# Side-chain swaps in an antibody Fv against an NFACT domain protein

The target was an NFACT RNA-binding domain-containing protein from a viral metagenome.

Target sequence: MPRIIQKYIDSLKVEIEYHVGQNAKDNIDILHTSRDNDIWFHIDGEASCHVIAKTNDIVTSNKKQLGHIVSQGAVLCKQFSKFKSAKDVPIVYTKVCNVTPTEKVGQVIATNTKIITI

Starting Fv, numbered sequentially along each chain: VH: QVQLQESGPGLVKPSETLSLTCTVSGYSDWDSNLDGWIRQPPGKGLEWIGSIYLGRSTNYNPSLKTRVTISVDTSKNQFSLKLSSVTAADTAVYYCARRDNDFYIVSFGGSTFHLIWGQGTMVTVSS VL: QSALTQPPSASGSPGQSVTISCTGTSSDVGNYNYFSWYQQHPGKAPKLMIYEFSERPSGVPDRFSGSKSGNTASLTVSGLQAEDEADYYCSSKISILLWVFGGGTKLTVL

In silico complex, binder last:
């Protein structure tokens, strides 16, 4: 079962729900139940949990609001990884619509990816 | 798509600083990129020089670390290499490279990305 | 020198198969999935032939294949052709931001 974590984002005055996979099955399941404008997170270049910010229906009015959502998702991705105590961990993120399962079990390809360092 | 082109002097005198620029063209987002440099001495193998995440951190090959600086100028769509105190051993073809943000693969046990390579530029260190 | 060890040369006749090895440690080959093979013709930039030990990018012929056993990765070129004569490099990511290349193998088609 994936972790479901609520985080209050003060700049938006809403709670954002984050799903964190605990194993390979969770990582695919949370992707399968996500919507196109949700945000997907992964540690860049490593094995890690998948994190989904359930943001499909969330409207941001500026880059700072979006940046707070993205920073929180990256923090969660790092927190539940073997890199939780490391410095400058690169986290890749993109919209769920850009994440596509392949024919190989458990493999996904992501496009239009961006990086945040936490 | 994204294309990379190296530019800079083809000849550098010993003890001086080698300075190269990589110009990035095509559609790209500079806010979250990994960029780097690789070199190849004539008739020899490839050597990773270093990389930079924009605005955050660099990682340099330990054998070159004291002489290398990689920097970014987003206003010109460029990133650069400076290698100080060069000798004949620094004669090589220099390639710039960028993480392909449109090809990221997650598999069981790991994840990876492809590099986009520049065409390479020869730099000779000679009096 | 790199931590990845390749033979300096390999050869085969047209139509034969040739295997090039790349040996490292458990941290750069055995237990780590970020591993690639590159082909380089003289005067050209390296071209990605295999990623993640055994995956082929679009446009790479299926006569190029990759595998791993223990701490050794292998590139096999079957149905060898004259244009396969090139230098071949293995590459591994040894930390989040640090890459290493093998010393390279010159493949000669006899």
């Amino acid at each position: 079962m994936p972790r479901i974590i609520q985080k209050y984002i003060d700049s938006l005055k809403v709670e954002i729900e984050y799903h964190v996979g605990q194993n390979a099955k969770d990582n695919i399941d949370i992707l399968h139940t996500s919507r196109d404008n949700d945000i997907w997170f992964h540690i860049d270049g490593e094995a890690s949990c998948h994190v989904i910010a359930k943001t499909n229906d969330i409207v941001t009015s500026n880059k700072k609001q979006l940046g707070h959502i993205v920073s929180q998702g990256a923090v969660l991705c790092k927190q539940f990884s073997k890199f939780k105590s490391a410095k400058d961990v690169p986290i890749v993120y993109t919209k769920v619509c850009n994440v596509t399962p392949t024919e190989k079990v458990g493999q996904v390809i992501a496009t239009n990816t961006k990086i945040i360092t936490i | 798509q994204v294309q990379l082109q190296e530019s800079g002097p083809g000849l550098v005198k010993p003890s001086e600083t080698l300075s190269l620029t990589c110009t990035v063209s095509g559609y790209s987002d500079w806010d979250s990129n990994l960029d780097g440099w690789i070199r190849q001495p004539p008739g020899k193998g490839l050597e990773w020089i270093g990389s930079i995440y924009l605005g955050r951190s660099t990682n340099y090959n330990p054998s070159l670390k004291t002489r290398v600086t990689i920097s970014v100028d987003t206003s010109k769509n460029q990133f650069s290499l400076k290698l100080s105190s060069v000798t004949a051993a620094d004669t090589a073809v220099y390639y710039c490279a960028r993480r392909d943000n449109d090809f990221y693969i997650v598999s069981f046990g790991g994840s990876t990305f492809h590099l986009i390579w520049g065409q390479g530029t020869m730099v000779t260190v000679s009096s | 020198q790199s931590a990845l060890t390749q033979p300096p040369s390999a050869s085969g006749s047209p139509g034969q198969s040739v295997t090039i090895s790349c040996t490292g440690t458990s941290s750069d080959v055995g237990n780590y999935n970020y591993f690639s093979w590159y082909q380089q013709h003289p005067g050209k930039a390296p071209k990605l032939m295999i990623y993640e030990f055994s995956e082929r990018p679009s446009g790479v012929p299926d006569r190029f294949s990759g595998s791993k056993s223990g701490n050794t990765a292998s590139l096999t070129v079957s149905g060898l052709q004259a244009e396969d004569e090139a230098d071949y490099y293995c590459s591994s990511k040894i930390s989040i931001l640090l890459w290493v290349f093998g010393g390279g193998t010159k493949l000669t088609v006899l």

All structures and binding effects were predicted by computation; none was measured experimentally.

## Trial 1: heavy-chain p.Tyr104Trp and p.Ser111Lys

When heavy-chain p.Tyr104Trp and p.Ser111Lys entered the starting design, the first template, predicted binding was greatly weakened. Tyr104 had nestled among target Trp40, Asp44, Val92 and Ala110, while Ser111 had hydrogen-bonded to the target backbone at Gly45 and Glu46. The variant could not be placed reliably, so crowding by the larger side chains was only a possible cause. The template was kept.

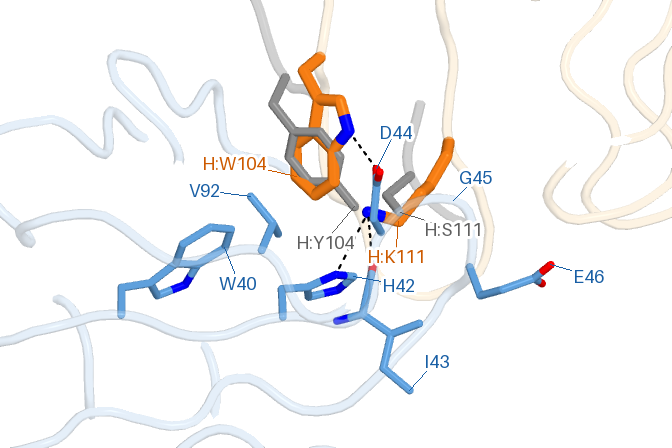
Heavy-chain p.Tyr104Trp and p.Ser111Lys, with old side chains gray, new ones orange, and target residues including Trp40, His42 and Asp44 blue. Throughout, dashed lines are the polar contacts of just the one model drawn; some don't hold up in repeat predictions, and the text doesn't count them.

## Trial 2: heavy-chain p.Asp102Gly

The binder with heavy-chain p.Asp102Gly was expected to bind less avidly than the template and was dropped. Asp102 had hydrogen-bonded to the backbone of target Asn112. Glycine lacked that side chain and may have loosened the CDR-H3 loop, although no dependable binding arrangement emerged to confirm this.

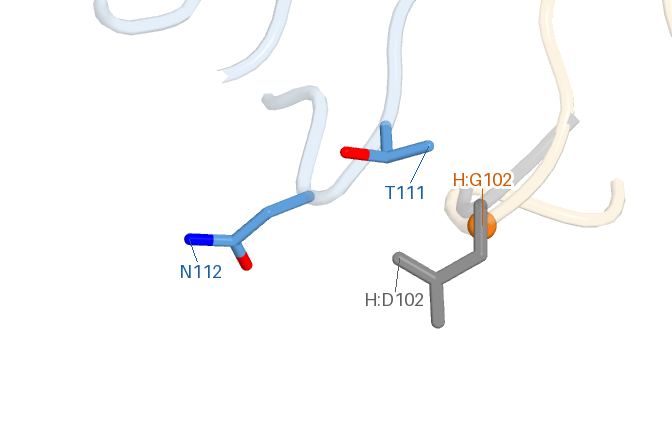
Heavy-chain p.Asp102Gly beside target Thr111 and Asn112.

## Trial 3: heavy-chain p.Ile105Glu and p.Ser111Thr

With heavy-chain p.Ile105Glu and p.Ser111Thr, the modelled association was weaker than in the template, which was retained. Ile105 had rested against target Gln107, and Ser111 had bonded to the target backbone. Either the new charge or threonine's branch could have interfered, but the variant's placement was too uncertain to tell.

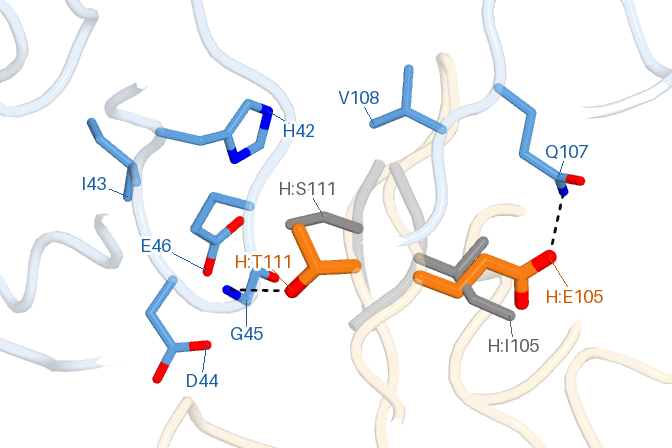
Heavy-chain p.Ile105Glu and p.Ser111Thr with target Gly45, Glu46, Gln107 and Val108.

## Trial 4: heavy-chain p.Ile105Val and light-chain p.Leu97Lys

Predicted binding placed heavy-chain p.Ile105Val with light-chain p.Leu97Lys above the template, and both swaps were carried forward. Valine preserved isoleucine's contact with target Gln107. Light-chain Leu97 had lacked a steady partner, whereas lysine hydrogen-bonded to the backbone of target Lys87 and lay against Asp88. Heavy-chain Tyr104 and Phe108 also gained contacts with target His42 and Ala24, respectively. A long, positive side chain plausibly suited the acidic neighbor, though neither swap was tested alone.

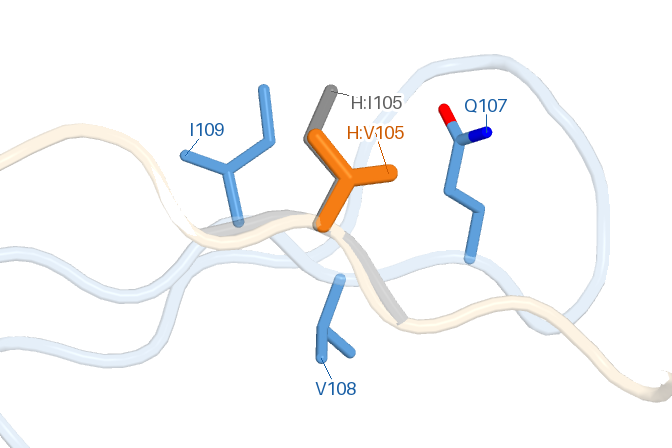
Heavy-chain p.Ile105Val beside target Gln107, Val108 and Ile109.

## Trial 5: heavy-chain p.Arg99Pro

Taken on its own, heavy-chain p.Arg99Pro appeared to disfavor predicted binding strongly and was discarded. Arg99 had formed a salt bridge with target Asp44, hydrogen-bonded to Thr113 and leaned on Ile115. Proline could supply neither polar interaction and may have distorted the base of CDR-H3; the variant yielded no trustworthy complex.

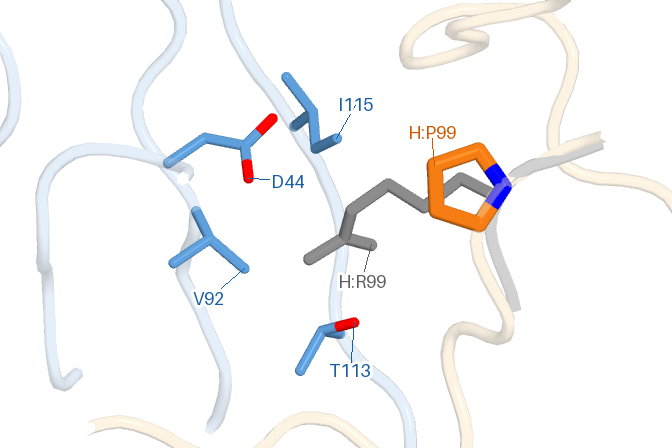
Heavy-chain p.Arg99Pro with target Asp44, Thr113 and Ile115.

## Trial 6: heavy-chain p.Leu54Ala and p.Asn101Thr

Introducing heavy-chain p.Leu54Ala and p.Asn101Thr improved computed binding, and the pair joined the template. Leu54 had contacted target Ile116, whereas alanine only grazed target Ile115. Thr101 kept the backbone hydrogen bonds to target Asn112 and Thr113 but lost asparagine's packing against Thr113.

Elsewhere, heavy-chain Ser32 and Arg99 gained hydrogen bonds to the target backbone, and heavy-chain Tyr53 gained one to target Asp44. However, Arg99 lost its salt bridge, and heavy-chain Tyr104 lost contact with target His42. The benefit may have come from this wider resettling and could not be assigned to either swap.

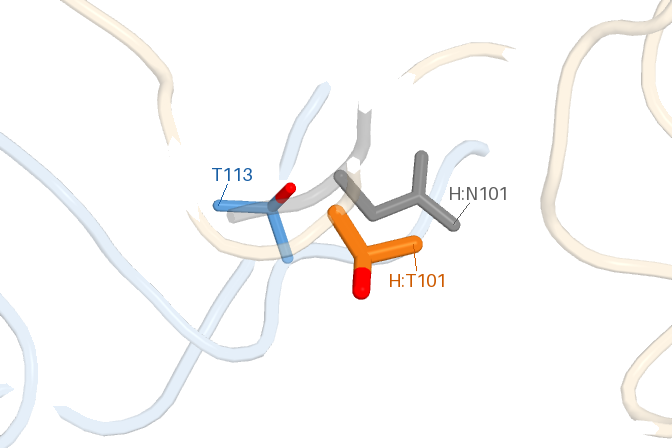
Heavy-chain p.Asn101Thr beside target Thr113.

## Trial 7: heavy-chain p.Tyr53Phe

The binder carrying heavy-chain p.Tyr53Phe was predicted to bind less tightly than the template, so tyrosine stayed. The ring still met target Pro90 and Thr117, but the hydrogen bond to Asp44 and the contact with Ile115 disappeared. New bonds from heavy-chain Tyr104 and Ser111 to the target backbone apparently did not compensate. Because only a hydroxyl had been removed, the result suggested that this group mattered.

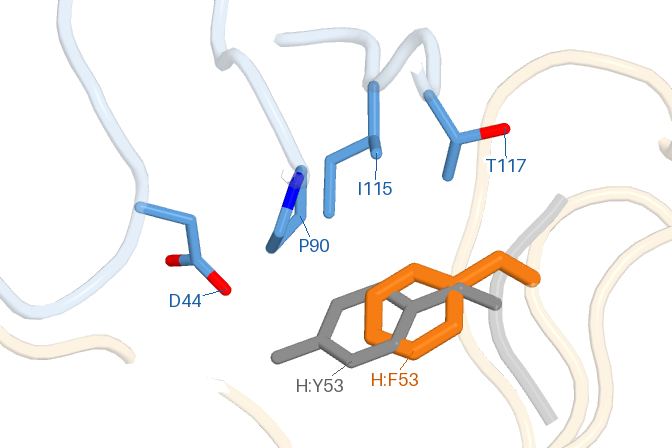
Heavy-chain p.Tyr53Phe among target Asp44, Pro90, Ile115 and Thr117.

## Trial 8: light-chain p.Glu52Tyr

In the light-chain p.Glu52Tyr variant, modelled binding was about as strong as in the template, and the swap was not adopted. Glutamate had only brushed target Gln107, and tyrosine found no lasting contact, although heavy-chain Phe108 gained packing against target Val105 and Gly106. The swapped position seemed too peripheral to matter much.

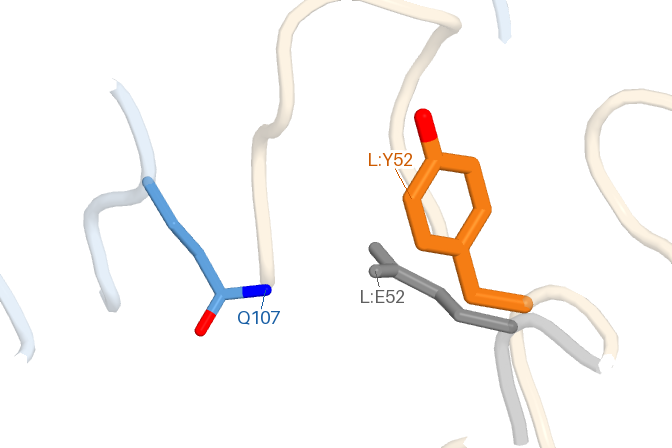
Light-chain p.Glu52Tyr near target Gln107.

## Trial 9: heavy-chain p.Asn33Ala and p.Gly110Ile

The predictions put heavy-chain p.Asn33Ala with p.Gly110Ile far below the template, which stood. Alanine gave up asparagine's faint contact with target Ile115. Isoleucine pressed against target Ala47, which glycine had only skimmed. Neighboring binder residues gained hydrogen bonds, while heavy-chain Ser32 lost its backbone bond to target Ile115. These contacts did not explain so large a decline; the loop may have needed glycine's flexibility.

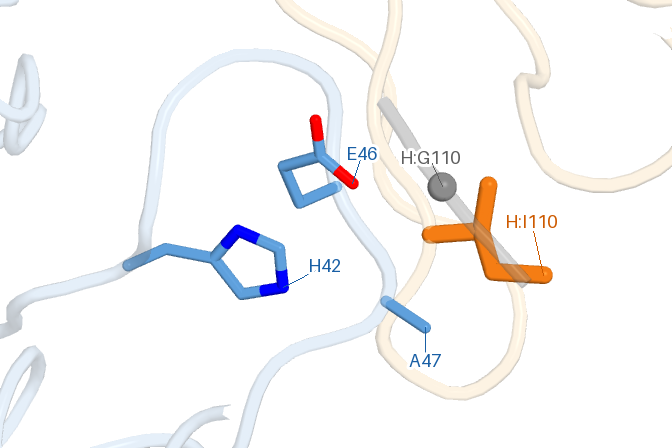
Heavy-chain p.Gly110Ile with target His42, Glu46 and Ala47.

## Trial 10: heavy-chain p.Phe108Leu

By itself, heavy-chain p.Phe108Leu appeared to favor computed binding, and it entered the template. Phenylalanine had made only glancing contact with target Ala24 and Gly106, whereas leucine settled against Gly106. The smaller, more adaptable hydrophobic side chain probably fitted this target loop better than a flat ring.

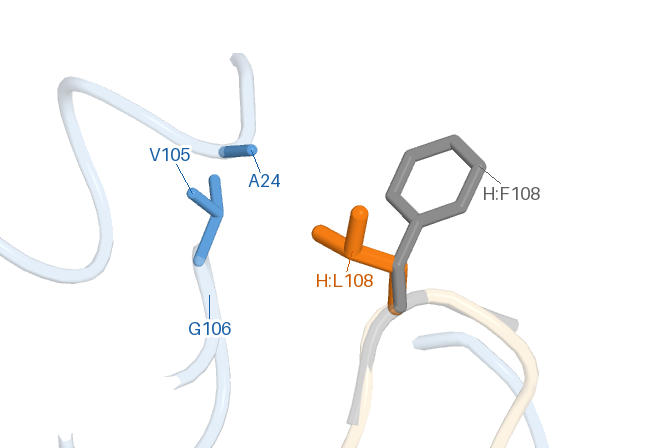
Heavy-chain p.Phe108Leu with target Ala24, Val105 and Gly106.

## Trial 11: heavy-chain p.Thr101Ile and p.Ser111Asp

When heavy-chain p.Thr101Ile and p.Ser111Asp were introduced, predicted binding weakened, and neither was kept. Isoleucine preserved threonine's backbone bonds. Aspartate retained serine's bond to the backbone of target Gly45 and added bonds to His42 and the Glu46 backbone. Among other shifts, light-chain Lys93 lost its bond to target Asp44. Placing negative charge near target Asp44 and Glu46 may have cost more than the new contacts returned.

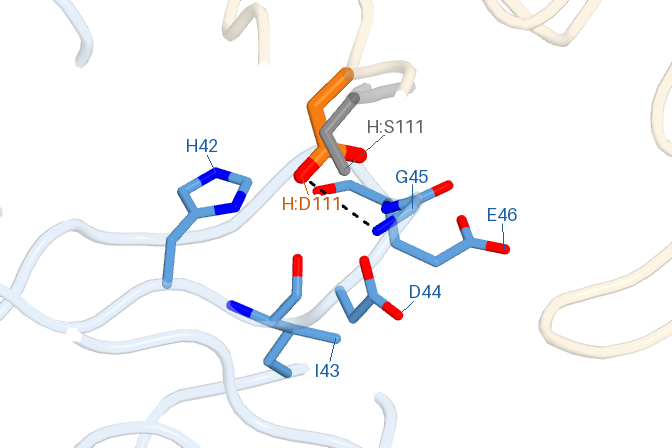
Heavy-chain p.Ser111Asp beside target His42 through Glu46.

## Trial 12: heavy-chain p.Phe113His and light-chain p.Lys93Tyr

The binder with heavy-chain p.Phe113His and light-chain p.Lys93Tyr was expected to bind less avidly than the template and was set aside. Phe113 had rested on target Asp44, and Lys93 had bonded to its backbone. Both replacements hydrogen-bonded to that aspartate, but heavy-chain Tyr104 lost packing against target Asp44 and Thr113 and its bond to Gly45. The new bonds may therefore have come at a central residue's expense.

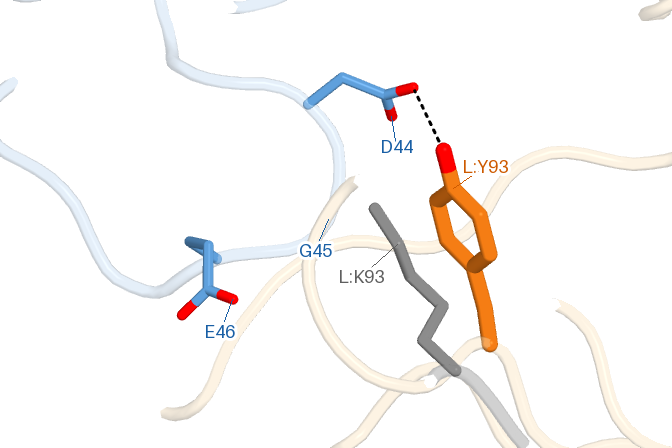
Light-chain p.Lys93Tyr beside target Asp44, Gly45 and Glu46.

## Trial 13: light-chain p.Lys93Tyr and p.Ile96Leu

With light-chain p.Lys93Tyr and p.Ile96Leu, the computed interaction was weaker than in the template, which remained unchanged. Tyrosine traded lysine's bond to the target Asp44 backbone for contact with Gly45. Leucine kept target Phe83 and Pro90 as partners but exchanged Glu46 for Val89. Light-chain Lys97 also lost its bond to the target Asp88 backbone, so missing hydrogen bonds plausibly contributed.

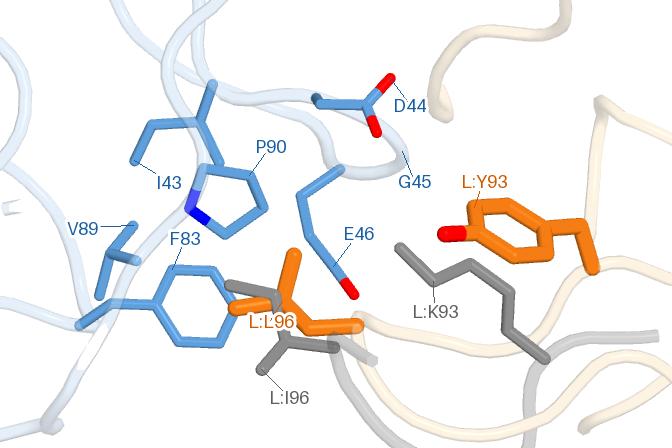
Light-chain p.Lys93Tyr and p.Ile96Leu with target Asp44, Gly45, Glu46, Phe83, Val89 and Pro90.

## Trial 14: heavy-chain p.Asp102Asn and light-chain p.Lys93Tyr

Modelled binding placed heavy-chain p.Asp102Asn with light-chain p.Lys93Tyr below the template, and the pair was dropped. Asparagine maintained aspartate's bond to the target Asn112 backbone. Tyrosine lost lysine's bond to target Asp44 and scarcely reached Gly45, while heavy-chain Tyr104 slipped from target Thr113 and light-chain Lys97 from target Asp88. Every pairing with p.Lys93Tyr had fared worse, suggesting that lysine suited this acidic loop, although the swap was never isolated.

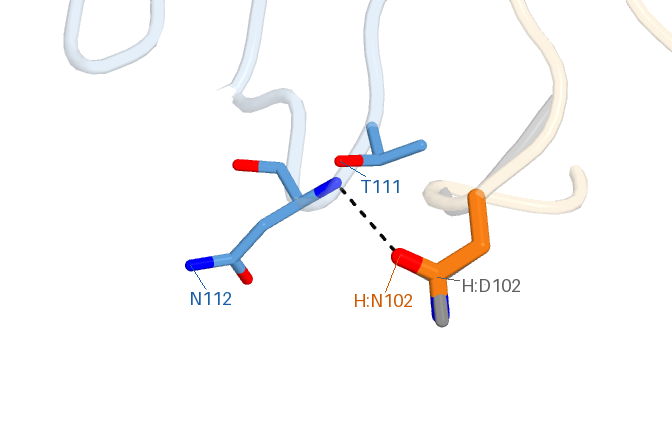
Heavy-chain p.Asp102Asn beside target Thr111 and Asn112.

## The final design

The best design was the template from trial 10, which combined heavy-chain p.Leu54Ala, p.Asn101Thr, p.Ile105Val and p.Phe108Leu with light-chain p.Leu97Lys. It was predicted to bind far better than the start, and its interface was modelled with confidence.

Final sequence: VH: QVQLQESGPGLVKPSETLSLTCTVSGYSDWDSNLDGWIRQPPGKGLEWIGSIYAGRSTNYNPSLKTRVTISVDTSKNQFSLKLSSVTAADTAVYYCARRDTDFYVVSLGGSTFHLIWGQGTMVTVSS VL: QSALTQPPSASGSPGQSVTISCTGTSSDVGNYNYFSWYQQHPGKAPKLMIYEFSERPSGVPDRFSGSKSGNTASLTVSGLQAEDEADYYCSSKISIKLWVFGGGTKLTVL

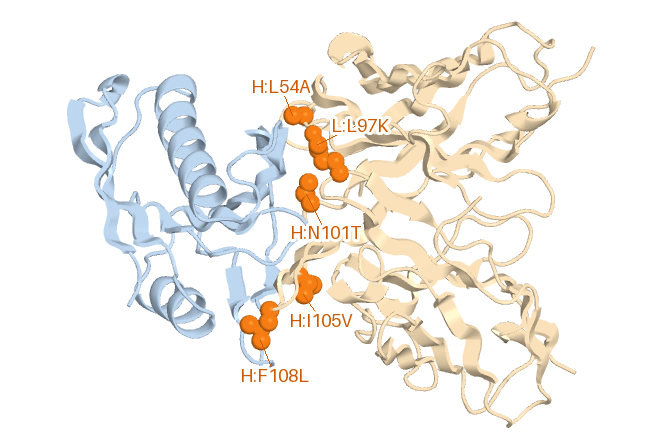
The final complex, with the target pale blue, the binder pale orange and side chains differing from the start as orange spheres.

## What this target wanted from a binder

The predictions favored an interface built around CDR-H3. Heavy-chain Thr101, Tyr104 and Val106 paired their backbones with the target's, and the latter two supplied aromatic and aliphatic packing. Single swaps supported a hydroxyl-bearing ring at heavy-chain 53, arginine over proline at 99, aspartate over glycine at 102, and leucine over phenylalanine at 108.

Paired swaps gave more tentative guidance. The favored heavy chain had alanine at 54, a compact hydrophobe at 105, glycine at 110, a small neutral serine at 111 and phenylalanine at 113. The favored light chain had isoleucine at 96 and lysines at 93 and 97, which reached the target backbone at Asp44 and Asp88.

The predictions argued against adding bulk or negative charge beside the target's Asp44–Ala47 loop, and against gaining new contacts there at the cost of those made by heavy-chain Tyr104 and light-chain Lys93.